Learning from mutations in a minibinder against GldM

The target is the C-terminal domain of the gliding motility-associated protein GldM from Pinibacter, and the binder is a 67-residue minibinder.

Target sequence: MKLFLAYIILLFPLKTYSQVIIKNTSLVKPDTNALFYGPENMLAISGTSEKVALVSYRGNTIIAKGSNQFSVTTRNLKTDTLSVFSKKKLLLKKAFYIDTVFSITVHVGNILNDTATITEILANKGIKAVINCLYYRPYRIPGFFATFITSPSDTLAKNVWADGNLFSPEHQYYIKKLTKNSKIVLNDVRILFADSKARSIGPYFIFIK

Starting binder sequence: MSEIRDYLFEIRASKYDPKNPGKQIGELKFKIKVRSSDPNLPDELHRKIHKFLSKYYDFINIDVDEI

Backbone model:
């Protein structure tokens, strides 16, 4: 009984490691069975030494890149089935859902809510963007504007620029002059992606407590 | 020094009633195309447009694409 059970356990892991695998290396998690709508999805096929072809059931655009890598661009929002062939032999058939989710939020450092003390704001030193997207897109913050408001009728400074994501010396000067119930408005926060596309996000509000 | 590039700026601005902050009382949306070999132009022009529009509007957002 013990020997028979151990023999069965050893057989199951060996079968798992012999399979052809598709990974979407354009995603934050390449093992996800998804294609992101719009940009090229770089798919790497492993688990075989044979040269393979990749075929889309939906007719999505596929470009071979060599070394069993393929660029796939989605034509529509419907789930696709991708088939891997060696010559005429089907090696793998797998469904891929189409993802479109993209959102960005901005925070002062690690402060997650919309209220903070002056001490907390200065300690965090700047802003950061959190991108909610399955598709991996490197980015940076080349700059942002901030407006400092002490009361509904009193703006201390409007549209003060900072290069990068850190508060400038001018920002820090105005932050130190805020009081309880003041607010900071982060507007025109600039996100620059690797493909030279710049996006402006905001406004975001931070209330002084 | 850099090659000539075409940039598309999309500008959006909004103004709200100071006595009724939920009420929008002004809006500006337009696009401009800019050709330049200066790699710093997108950032510099973005800041200048924002600074100018902020005299008249409360929120300004500017997107830039190379075309």
């Amino acid at each position: 009984m013990k020997l028979f059970l151990a023999y069965i356990i050893l057989l199951f892991p060996l079968k798992t490691y012999s399979q052809v695998i598709i990974k979407n290396t354009s995603l934050v998690k390449p093992d996800t069975n998804a294609l992101f709508y719009g940009p090229e999805n770089m798919l790497a096929i492993s688990g075989t030494s044979e040269k393979v072809a990749l075929v889309s059931y939906r007719g999505n655009t596929i470009i071979a890149k060599g070394s069993n890598q393929f660029s796939v661009t989605t034509r529509n929002l419907k789930t696709d089935t991708l088939s891997v062939f060696s010559k005429k032999k089907l090696l793998l058939k797998k469904a891929f859902y189409i993802d479109t989710v993209f959102s960005i939020t901005v925070h002062v450092g690690n402060i997650l809510n919309d209220t903070a003390t002056i001490t907390e704001i200065l300690a965090n030193k700047g802003i950061k963007a959190v991108i909610n997207c399955l598709y991996y897109r490197p980015y940076r913050i080349p700059g942002f504007f901030a407006t400092f408001i002490t009361s509904p009728s009193d703006t201390l400074a409007k549209n003060v620029w900072a290069d990068g994501n850190l508060f400038s010396p001018e920002h820090q000067y105005y932050i130190k002059k805020l009081t309880k119930n003041s607010k900071i408005v982060l507007n025109d926060v600039r996100i620059l992606f690797a493909d030279s596309k710049a996006r402006s996000i905001g406004p975001y509000f931070i209330f002084i407590k | 020094m850099s090659e000539i590039r075409d940039y598309l700026f999309e500008i959006r601005a909004s103004k709200y009633d100071p006595k009724n902050p939920g009420k929008q009382i002004g809006e500006l949306k337009f696009k401009i195309k800019v050709r330049s070999s200066d790699p710093n132009l997108p950032d510099e022009l973005h800041r200048k447009i924002h600074k100018f529009l902020s005299k008249y509007y409360d929120f300004i957002n500017i997107d830039v694409d190379e075309i």

The structures and effects described here are all computed by prediction models, not measured, and real binding may differ.

What happens when Lys51Met + Ser54Asp on the binder's helix 1 are combined with Phe59Asn on strand 3? The predicted effect is negative, so the starting design remains the baseline. There, Ser54 hydrogen-bonds to the target's Asn159 through its side chain and to Lys158 through its backbone, while Phe59 packs against Asn187 and Pro203. The mutant's pose is too uncertain to show which of these contacts survive. Asn59 is smaller and more polar than Phe, which probably suits Pro203 less well.

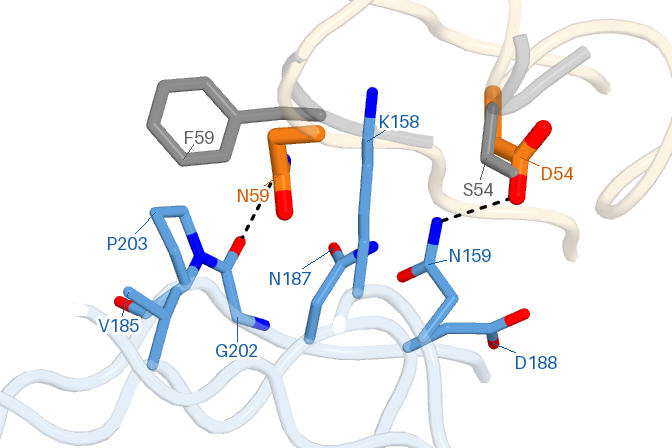
Ser54Asp and Phe59Asn, with the old side chains in gray, the new ones in orange and target residues Lys158, Asn159, Val185, Asn187, Asp188, Gly202 and Pro203 in blue. Here and below, any dashes link polar atoms that lie close in one sampled model; only those that persist from model to model count as bonds in the text.

Can the helix take Asp43Ser + His50Ile while strand 3 takes Phe59Arg + Asn61His? This mutant comes out far behind in the prediction, and the baseline stays. In the baseline, Asp43 forms a salt bridge with the target's Arg190, His50 hydrogen-bonds to Asn159 and Asp188, and Asn61 hydrogen-bonds to Ser200. Serine has no charge to pair with Arg190, and isoleucine cannot hydrogen-bond through its side chain, so lost polar contacts are a likely part of the problem.

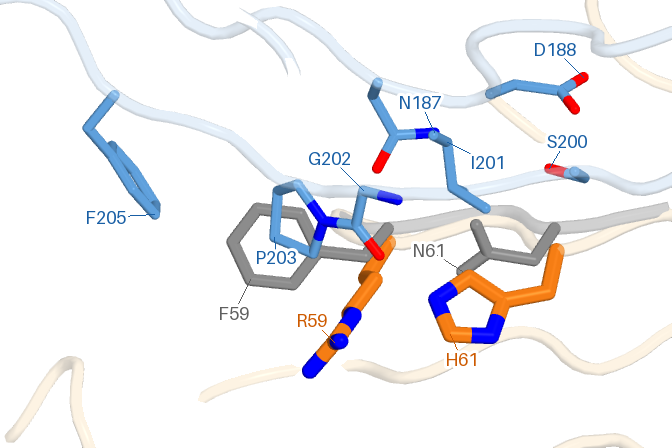
Phe59Arg and Asn61His laid onto the earlier design's pose, near target residues Asn187, Asp188, Ser200, Ile201, Gly202, Pro203 and Phe205.

How does Leu8Arg on strand 1 fare alongside Asp43Ser, Phe59Arg and Asp63Glu? There is a large predicted loss, and nothing is carried forward. Leu8 has no steady contact with the target, but Asp63 on strand 3 packs against Arg199 and hydrogen-bonds to the backbone of Ser200. Glutamate keeps the charge but is longer, which may disturb that fit. Asp43Ser again removes the charge facing Arg190, though the four mutations can't be separated.

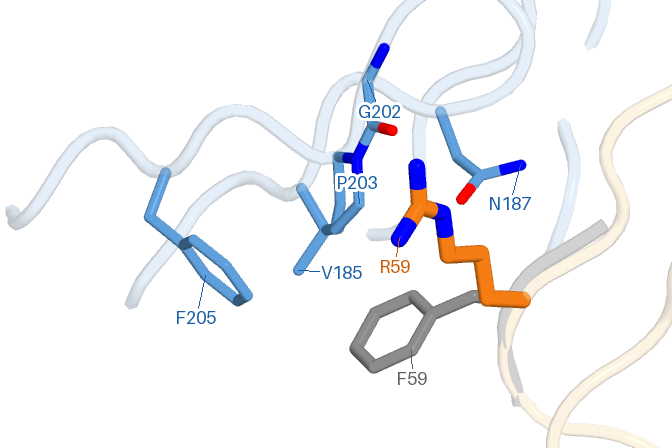
Phe59Arg laid onto the earlier design's pose, near target residues Val185, Asn187, Gly202, Pro203 and Phe205.

What do Arg12His on strand 1 and Asn61Thr + Val64Leu on strand 3 do together? The predicted effect is strongly negative, leaving the baseline unchanged. Val64 pairs with the target's Ala198, backbone to backbone, and Asn61 hydrogen-bonds to Ser200; Arg12 makes only marginal contact with Ser200. Leucine could in principle keep the backbone pairing, so its bulk is one suspect, and the loss of the Asn61 amide is another.

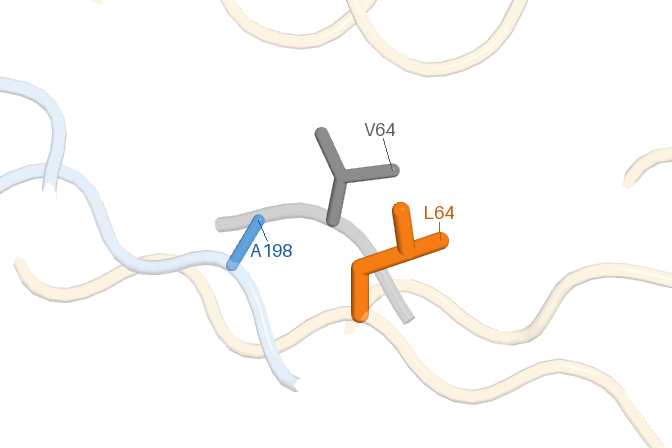
Val64Leu, near target residue Ala198.

Would beta-branched side chains help the strands, in the form of Ser36Thr + Phe59Ile + Asp63Glu + Val64Ile? The mutant falls far behind in the prediction, and the baseline holds. Ser36, on strand 2, has no steady target contact. Phe59 packs against Asn187 and Pro203, and isoleucine offers a smaller surface without the aromatic ring. That may cost some packing, but the longer acid at position 63 is changed at the same time.

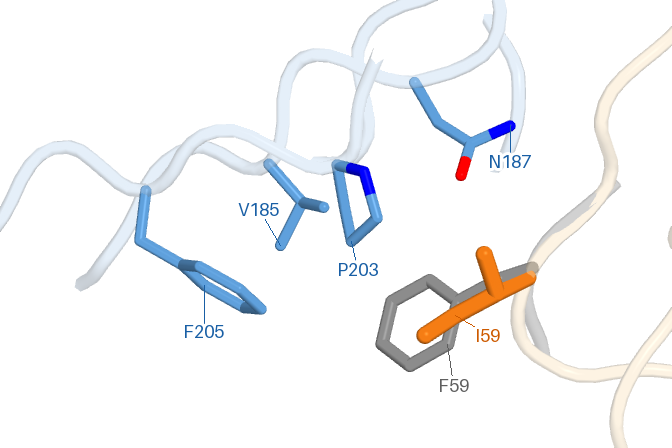
Phe59Ile laid onto the earlier design's pose, near target residues Val185, Asn187, Pro203 and Phe205.

What if the helix carries His46Lys + Arg47Met, with Arg12Asn on strand 1 and Ile62Glu on strand 3? A large predicted loss follows, and the baseline is kept. His46 hydrogen-bonds to the target's Asp188 and Arg190, and Arg47 packs against Trp161. Lys46 would bring positive charge close to Arg190, a plausible source of repulsion. Ile62 hydrogen-bonds to Ser200 through its backbone, which a new side chain need not break, so the role of Ile62Glu is unclear.

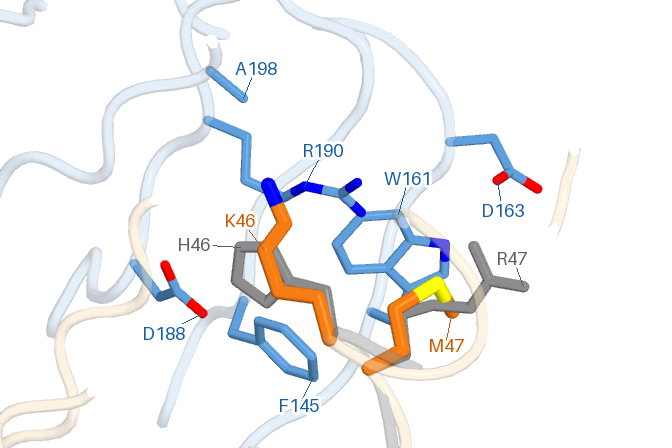
Arg47Met and His46Lys laid onto the earlier design's pose, near target residues Phe145, Trp161, Asp163, Asp188, Arg190 and Ala198.

Does it work to move the helix's positive charge, with Arg47Gln + Lys51Arg, while trimming strand 3 with Phe59Leu? The prediction puts this mutant far behind, so the baseline doesn't move. Arg47 packs against the target's Trp161, whereas Lys51 only grazes Phe145 and Asn159. Glutamine is shorter and uncharged, so it probably covers the tryptophan less well. Whether Leu59 contributes to the loss can't be told from this mutant.

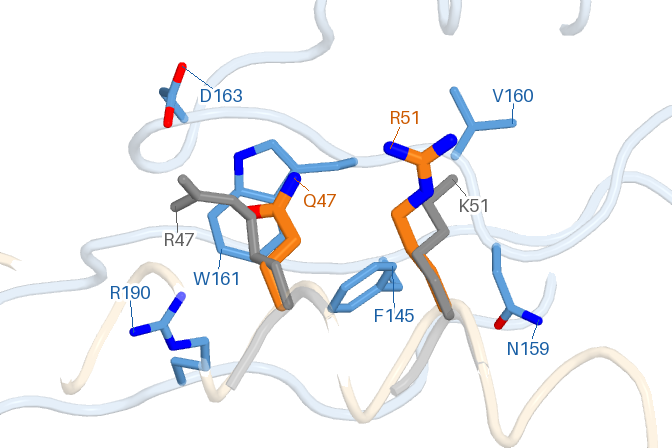
Arg47Gln and Lys51Arg laid onto the earlier design's pose, near target residues Phe145, Asn159, Val160, Trp161, Asp163 and Arg190.

Can uncharged polar residues serve at three contact positions, as His46Gln + Asn61Thr + Ile62Thr? Again the predicted loss is large, and the baseline stands. His46 and Asn61 both hydrogen-bond to the target, to Asp188 and Arg190 in one case and to Ser200 in the other. Glutamine can still hydrogen-bond but lacks the histidine ring, which may matter because His46 also packs against Asp188 and Arg190.

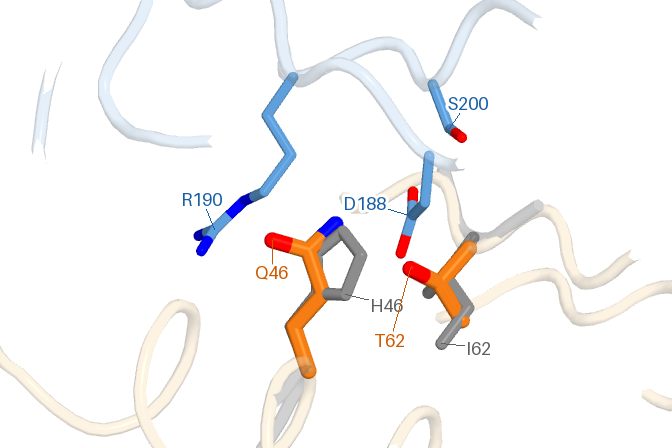
His46Gln and Ile62Thr laid onto the earlier design's pose, near target residues Asp188, Arg190 and Ser200.

How does the interface respond to His50Ile + Ser54Gly on the helix and Asn61His + Asp63Glu on strand 3? It comes out far behind in the prediction, and the baseline is retained. His50 and Ser54 both hydrogen-bond to the target's Asn159 through their side chains, and neither isoleucine nor glycine can do so. That is a reasonable explanation, though two strand contacts are altered as well.

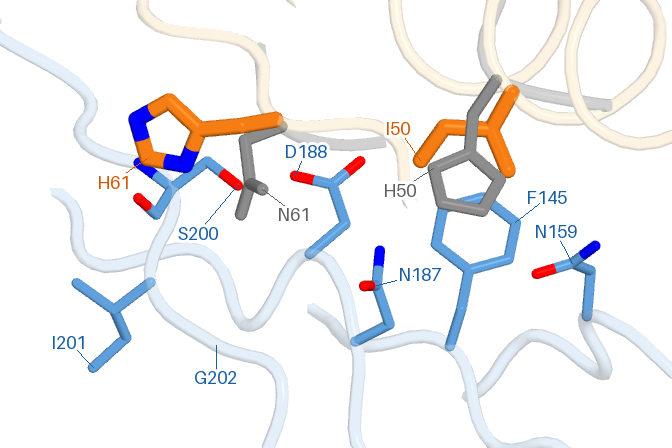
His50Ile and Asn61His laid onto the earlier design's pose, near target residues Phe145, Asn159, Asn187, Asp188, Ser200, Ile201 and Gly202.

What is the effect of His46Asn on the helix, Tyr57Val in the loop after it, and Ile60Phe + Asp63Pro on strand 3? A heavy predicted loss, with no change to the baseline. Ile60 hydrogen-bonds to the target's Asn187 through its backbone, and Asp63 reaches the backbone of Ser200 with its side chain. Proline removes that acid and tends to disrupt strands, which makes it a strong suspect, but not a proven one.

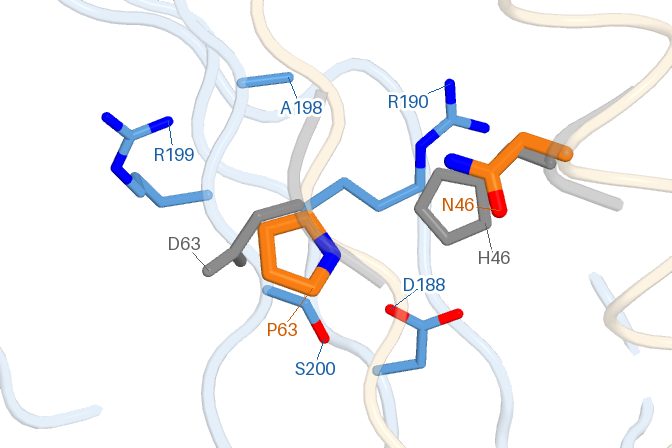
His46Asn and Asp63Pro laid onto the earlier design's pose, near target residues Asp188, Arg190, Ala198, Arg199 and Ser200.

And Asn40Lys + Phe52Ala on the helix with Val64Thr on strand 3? The predicted effect is positive, and all three mutations join the baseline. Thr64 keeps the backbone pairing with the target's Ala198 and adds a hydrogen bond to Arg190, which valine's side chain cannot make. Positions 40 and 52 have no steady target contact before or after. The new hydrogen bond is the likeliest reason for the gain, but the other two mutations could contribute.

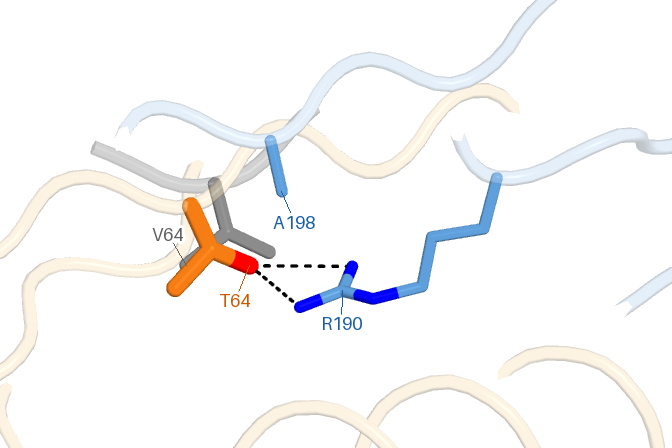
Val64Thr, near target residues Arg190 and Ala198.

Next, do Gly22Lys in a loop and Phe59Leu + Asp65Glu on strand 3 alter this new baseline? The prediction is essentially unchanged, so none is adopted. Lys22 finds no steady target contact, and Leu59 only brushes Gly202 and Pro203. Asp65 has a salt bridge with Arg199; Glu65 instead packs against Lys197. One contact with a basic residue replaces another, which may be why little changes.

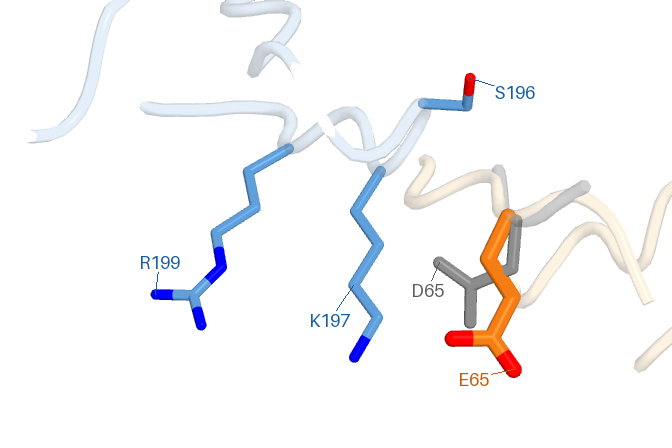
Asp65Glu, near target residues Ser196, Lys197 and Arg199.

Can Pro42Leu + Asp43Glu on the helix be combined with Thr64Ala + Glu66Trp on strand 3? The mutant comes out far behind in the prediction, and the baseline remains. Thr64 hydrogen-bonds to the target's Arg190 and Glu66 to Ser196. Alanine cannot make the first of these bonds, and tryptophan brings far more bulk to the second site. Either could explain the loss, as could the changes at the helix.

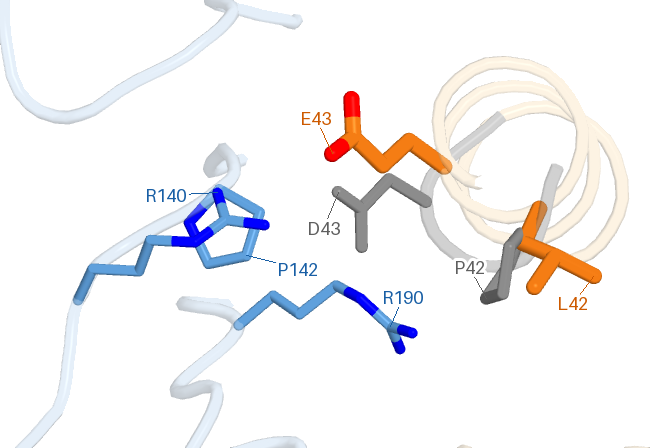
Asp43Glu and Pro42Leu laid onto the earlier design's pose, near target residues Arg140, Pro142 and Arg190.

What do the smaller Arg47Ala and Glu66Asp do when paired with Phe59Tyr? There is a predicted loss, and they are not kept. Ala47 loses the packing on Trp161 that Arg47 provides, and Asp66 loses the hydrogen bond to Ser196. Tyr59 does gain packing on Pro203 and Phe205, and His50 regains Asn159, yet these don't make up the difference. Less cover over Trp161 is a plausible cause.

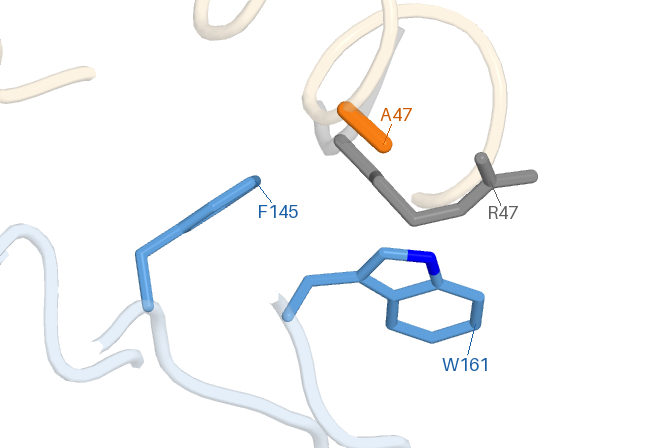
Arg47Ala, near target residues Phe145 and Trp161.

Is there room for Arg47Leu on the helix and Ile62Asn + Thr64Tyr on strand 3? The predicted effect is strongly negative, and the baseline is unaltered. Thr64 sits against the target's Arg190 and Ala198, and tyrosine is much larger, so crowding is a fair guess. Arg47Leu also gives up a positive charge beside Phe145 and Trp161, so the blame can't be assigned.

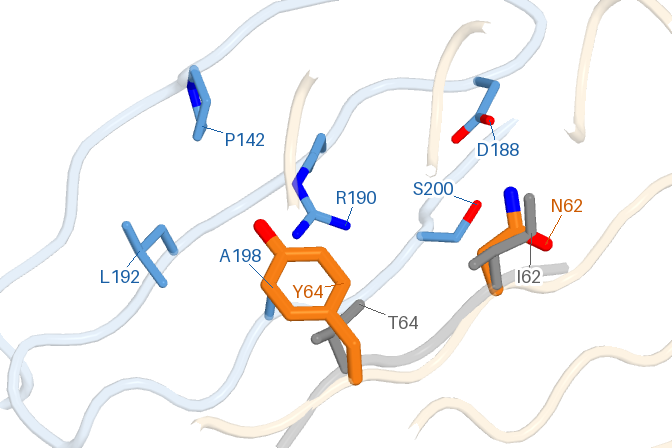
Thr64Tyr and Ile62Asn laid onto the earlier design's pose, near target residues Pro142, Asp188, Arg190, Leu192, Ala198 and Ser200.

What about Tyr16Met + Gly22Lys in the loops, Leu28Lys on strand 2 and Phe59Leu on strand 3? This mutant comes out far ahead in the prediction, and all four mutations enter the baseline. The pose shifts, so that Met16, Lys22 and the unchanged Pro21 pack against the target's Phe205, while Leu59 packs on Pro203. Lys28 touches nothing on the target. The new nonpolar cover over Phe205 probably helps, although the shift also costs His46 its hydrogen bond to Arg190.

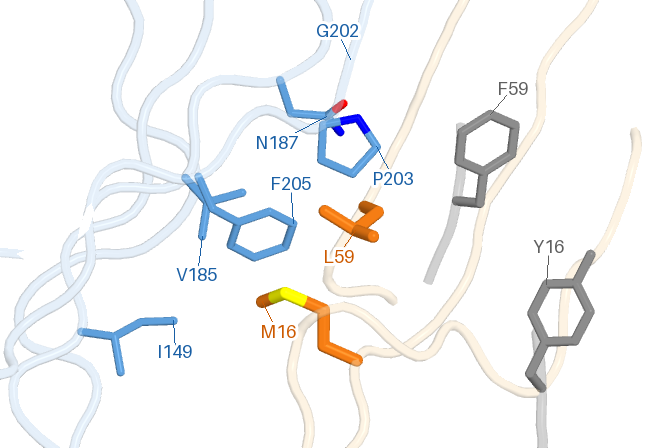
Phe59Leu and Tyr16Met, near target residues Ile149, Val185, Asn187, Gly202, Pro203 and Phe205.

Does a larger loop residue, Met16Trp, combine well with Asp43Glu + Arg47Leu + Asn61Thr? The predicted loss is large, and the baseline stays. Trp16 packs on the target's Val185 instead of Phe205. Glu43 keeps its salt bridge with Arg190 but loses the one with Arg140, and Thr61 loses the hydrogen bonds that Asn61 makes to Asn187 and Ser200. Fewer polar contacts fit the result, even though Leu47 still packs on Trp161.

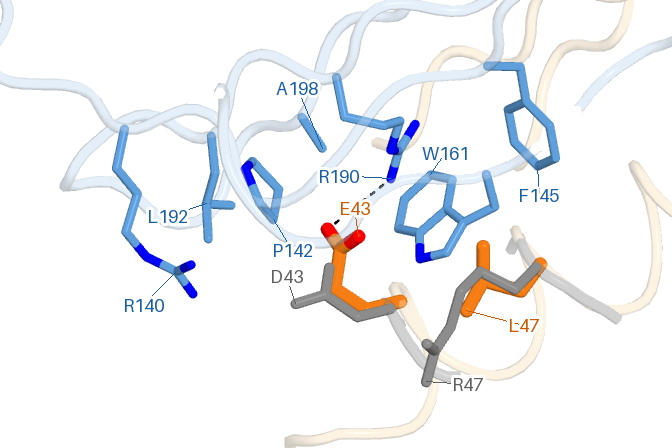
Asp43Glu and Arg47Leu, near target residues Arg140, Pro142, Phe145, Trp161, Arg190, Leu192 and Ala198.

Finally, how do Asp43Gly + His46Tyr + Arg47His on the helix sit with Ile62Val on strand 3? They give a predicted loss, and the baseline is not replaced. Gly43 has no charge, so both salt bridges, to the target's Arg140 and Arg190, disappear. Tyr46 still packs on Trp161 and hydrogen-bonds to Asp188, and His47 still packs on Trp161. The missing acid is therefore a likely cause, though packing on Phe205 by Pro21 is lost too.

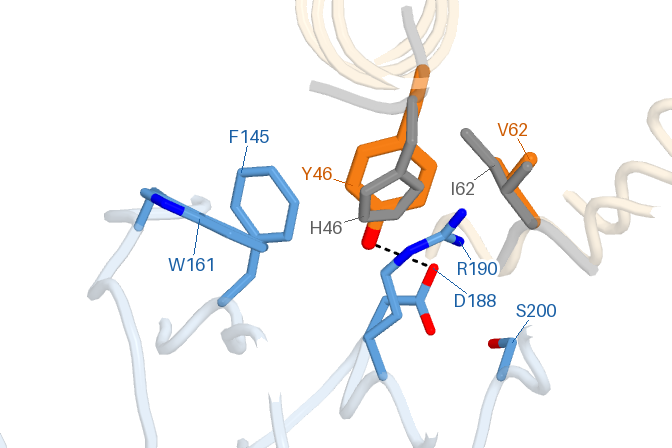
His46Tyr and Ile62Val, near target residues Phe145, Trp161, Asp188, Arg190 and Ser200.

The best design overall is the baseline that carries Tyr16Met + Gly22Lys + Leu28Lys + Asn40Lys + Phe52Ala + Phe59Leu + Val64Thr, with a large predicted gain over the start.

Final binder sequence: MSEIRDYLFEIRASKMDPKNPKKQIGEKKFKIKVRSSDPKLPDELHRKIHKALSKYYDLINIDTDEI

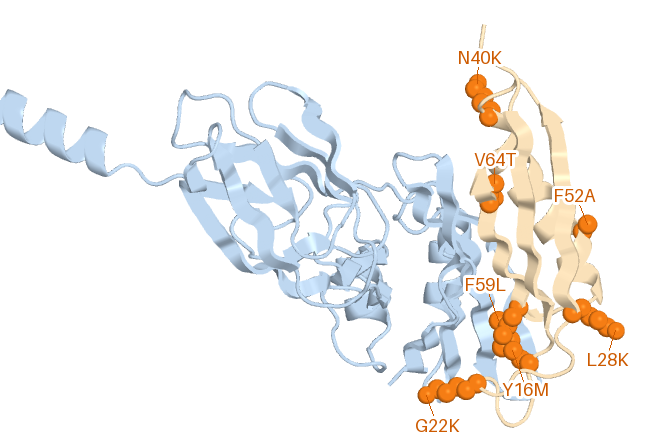
The whole final complex, with the target in pale blue, the binder in pale orange and the side chains that differ from the start as orange spheres.

What does this target want from a binder? The predictions favor an acid at position 43, facing Arg140 and Arg190; Ser, Gly and even Glu appear only in losing mutants. Along the same helix they favor His46 and His50 near Asp188, Arg47 over Trp161, and Ser54 beside Lys158 and Asn159. No replacement tried at these four positions comes out ahead, but each was tested in company, so the cost of any one is uncertain.

On strand 3, the predictions favor Asn61 and Asp63 for their polar contacts around Ser200, and a small hydroxyl side chain at position 64, where Thr does better than Val, and Leu, Ile, Ala and Tyr all sit in losing mutants. Position 65 seems to accept either acid. Position 59 depends on its surroundings: Leu appears in a large loss, a neutral result and a large gain. Near Phe205, Met16 and Lys22 look useful together, while Trp16 doesn't. The things to avoid are losing the acid near the arginines, putting bulk at position 64, and trading away side chains that hydrogen-bond to the target.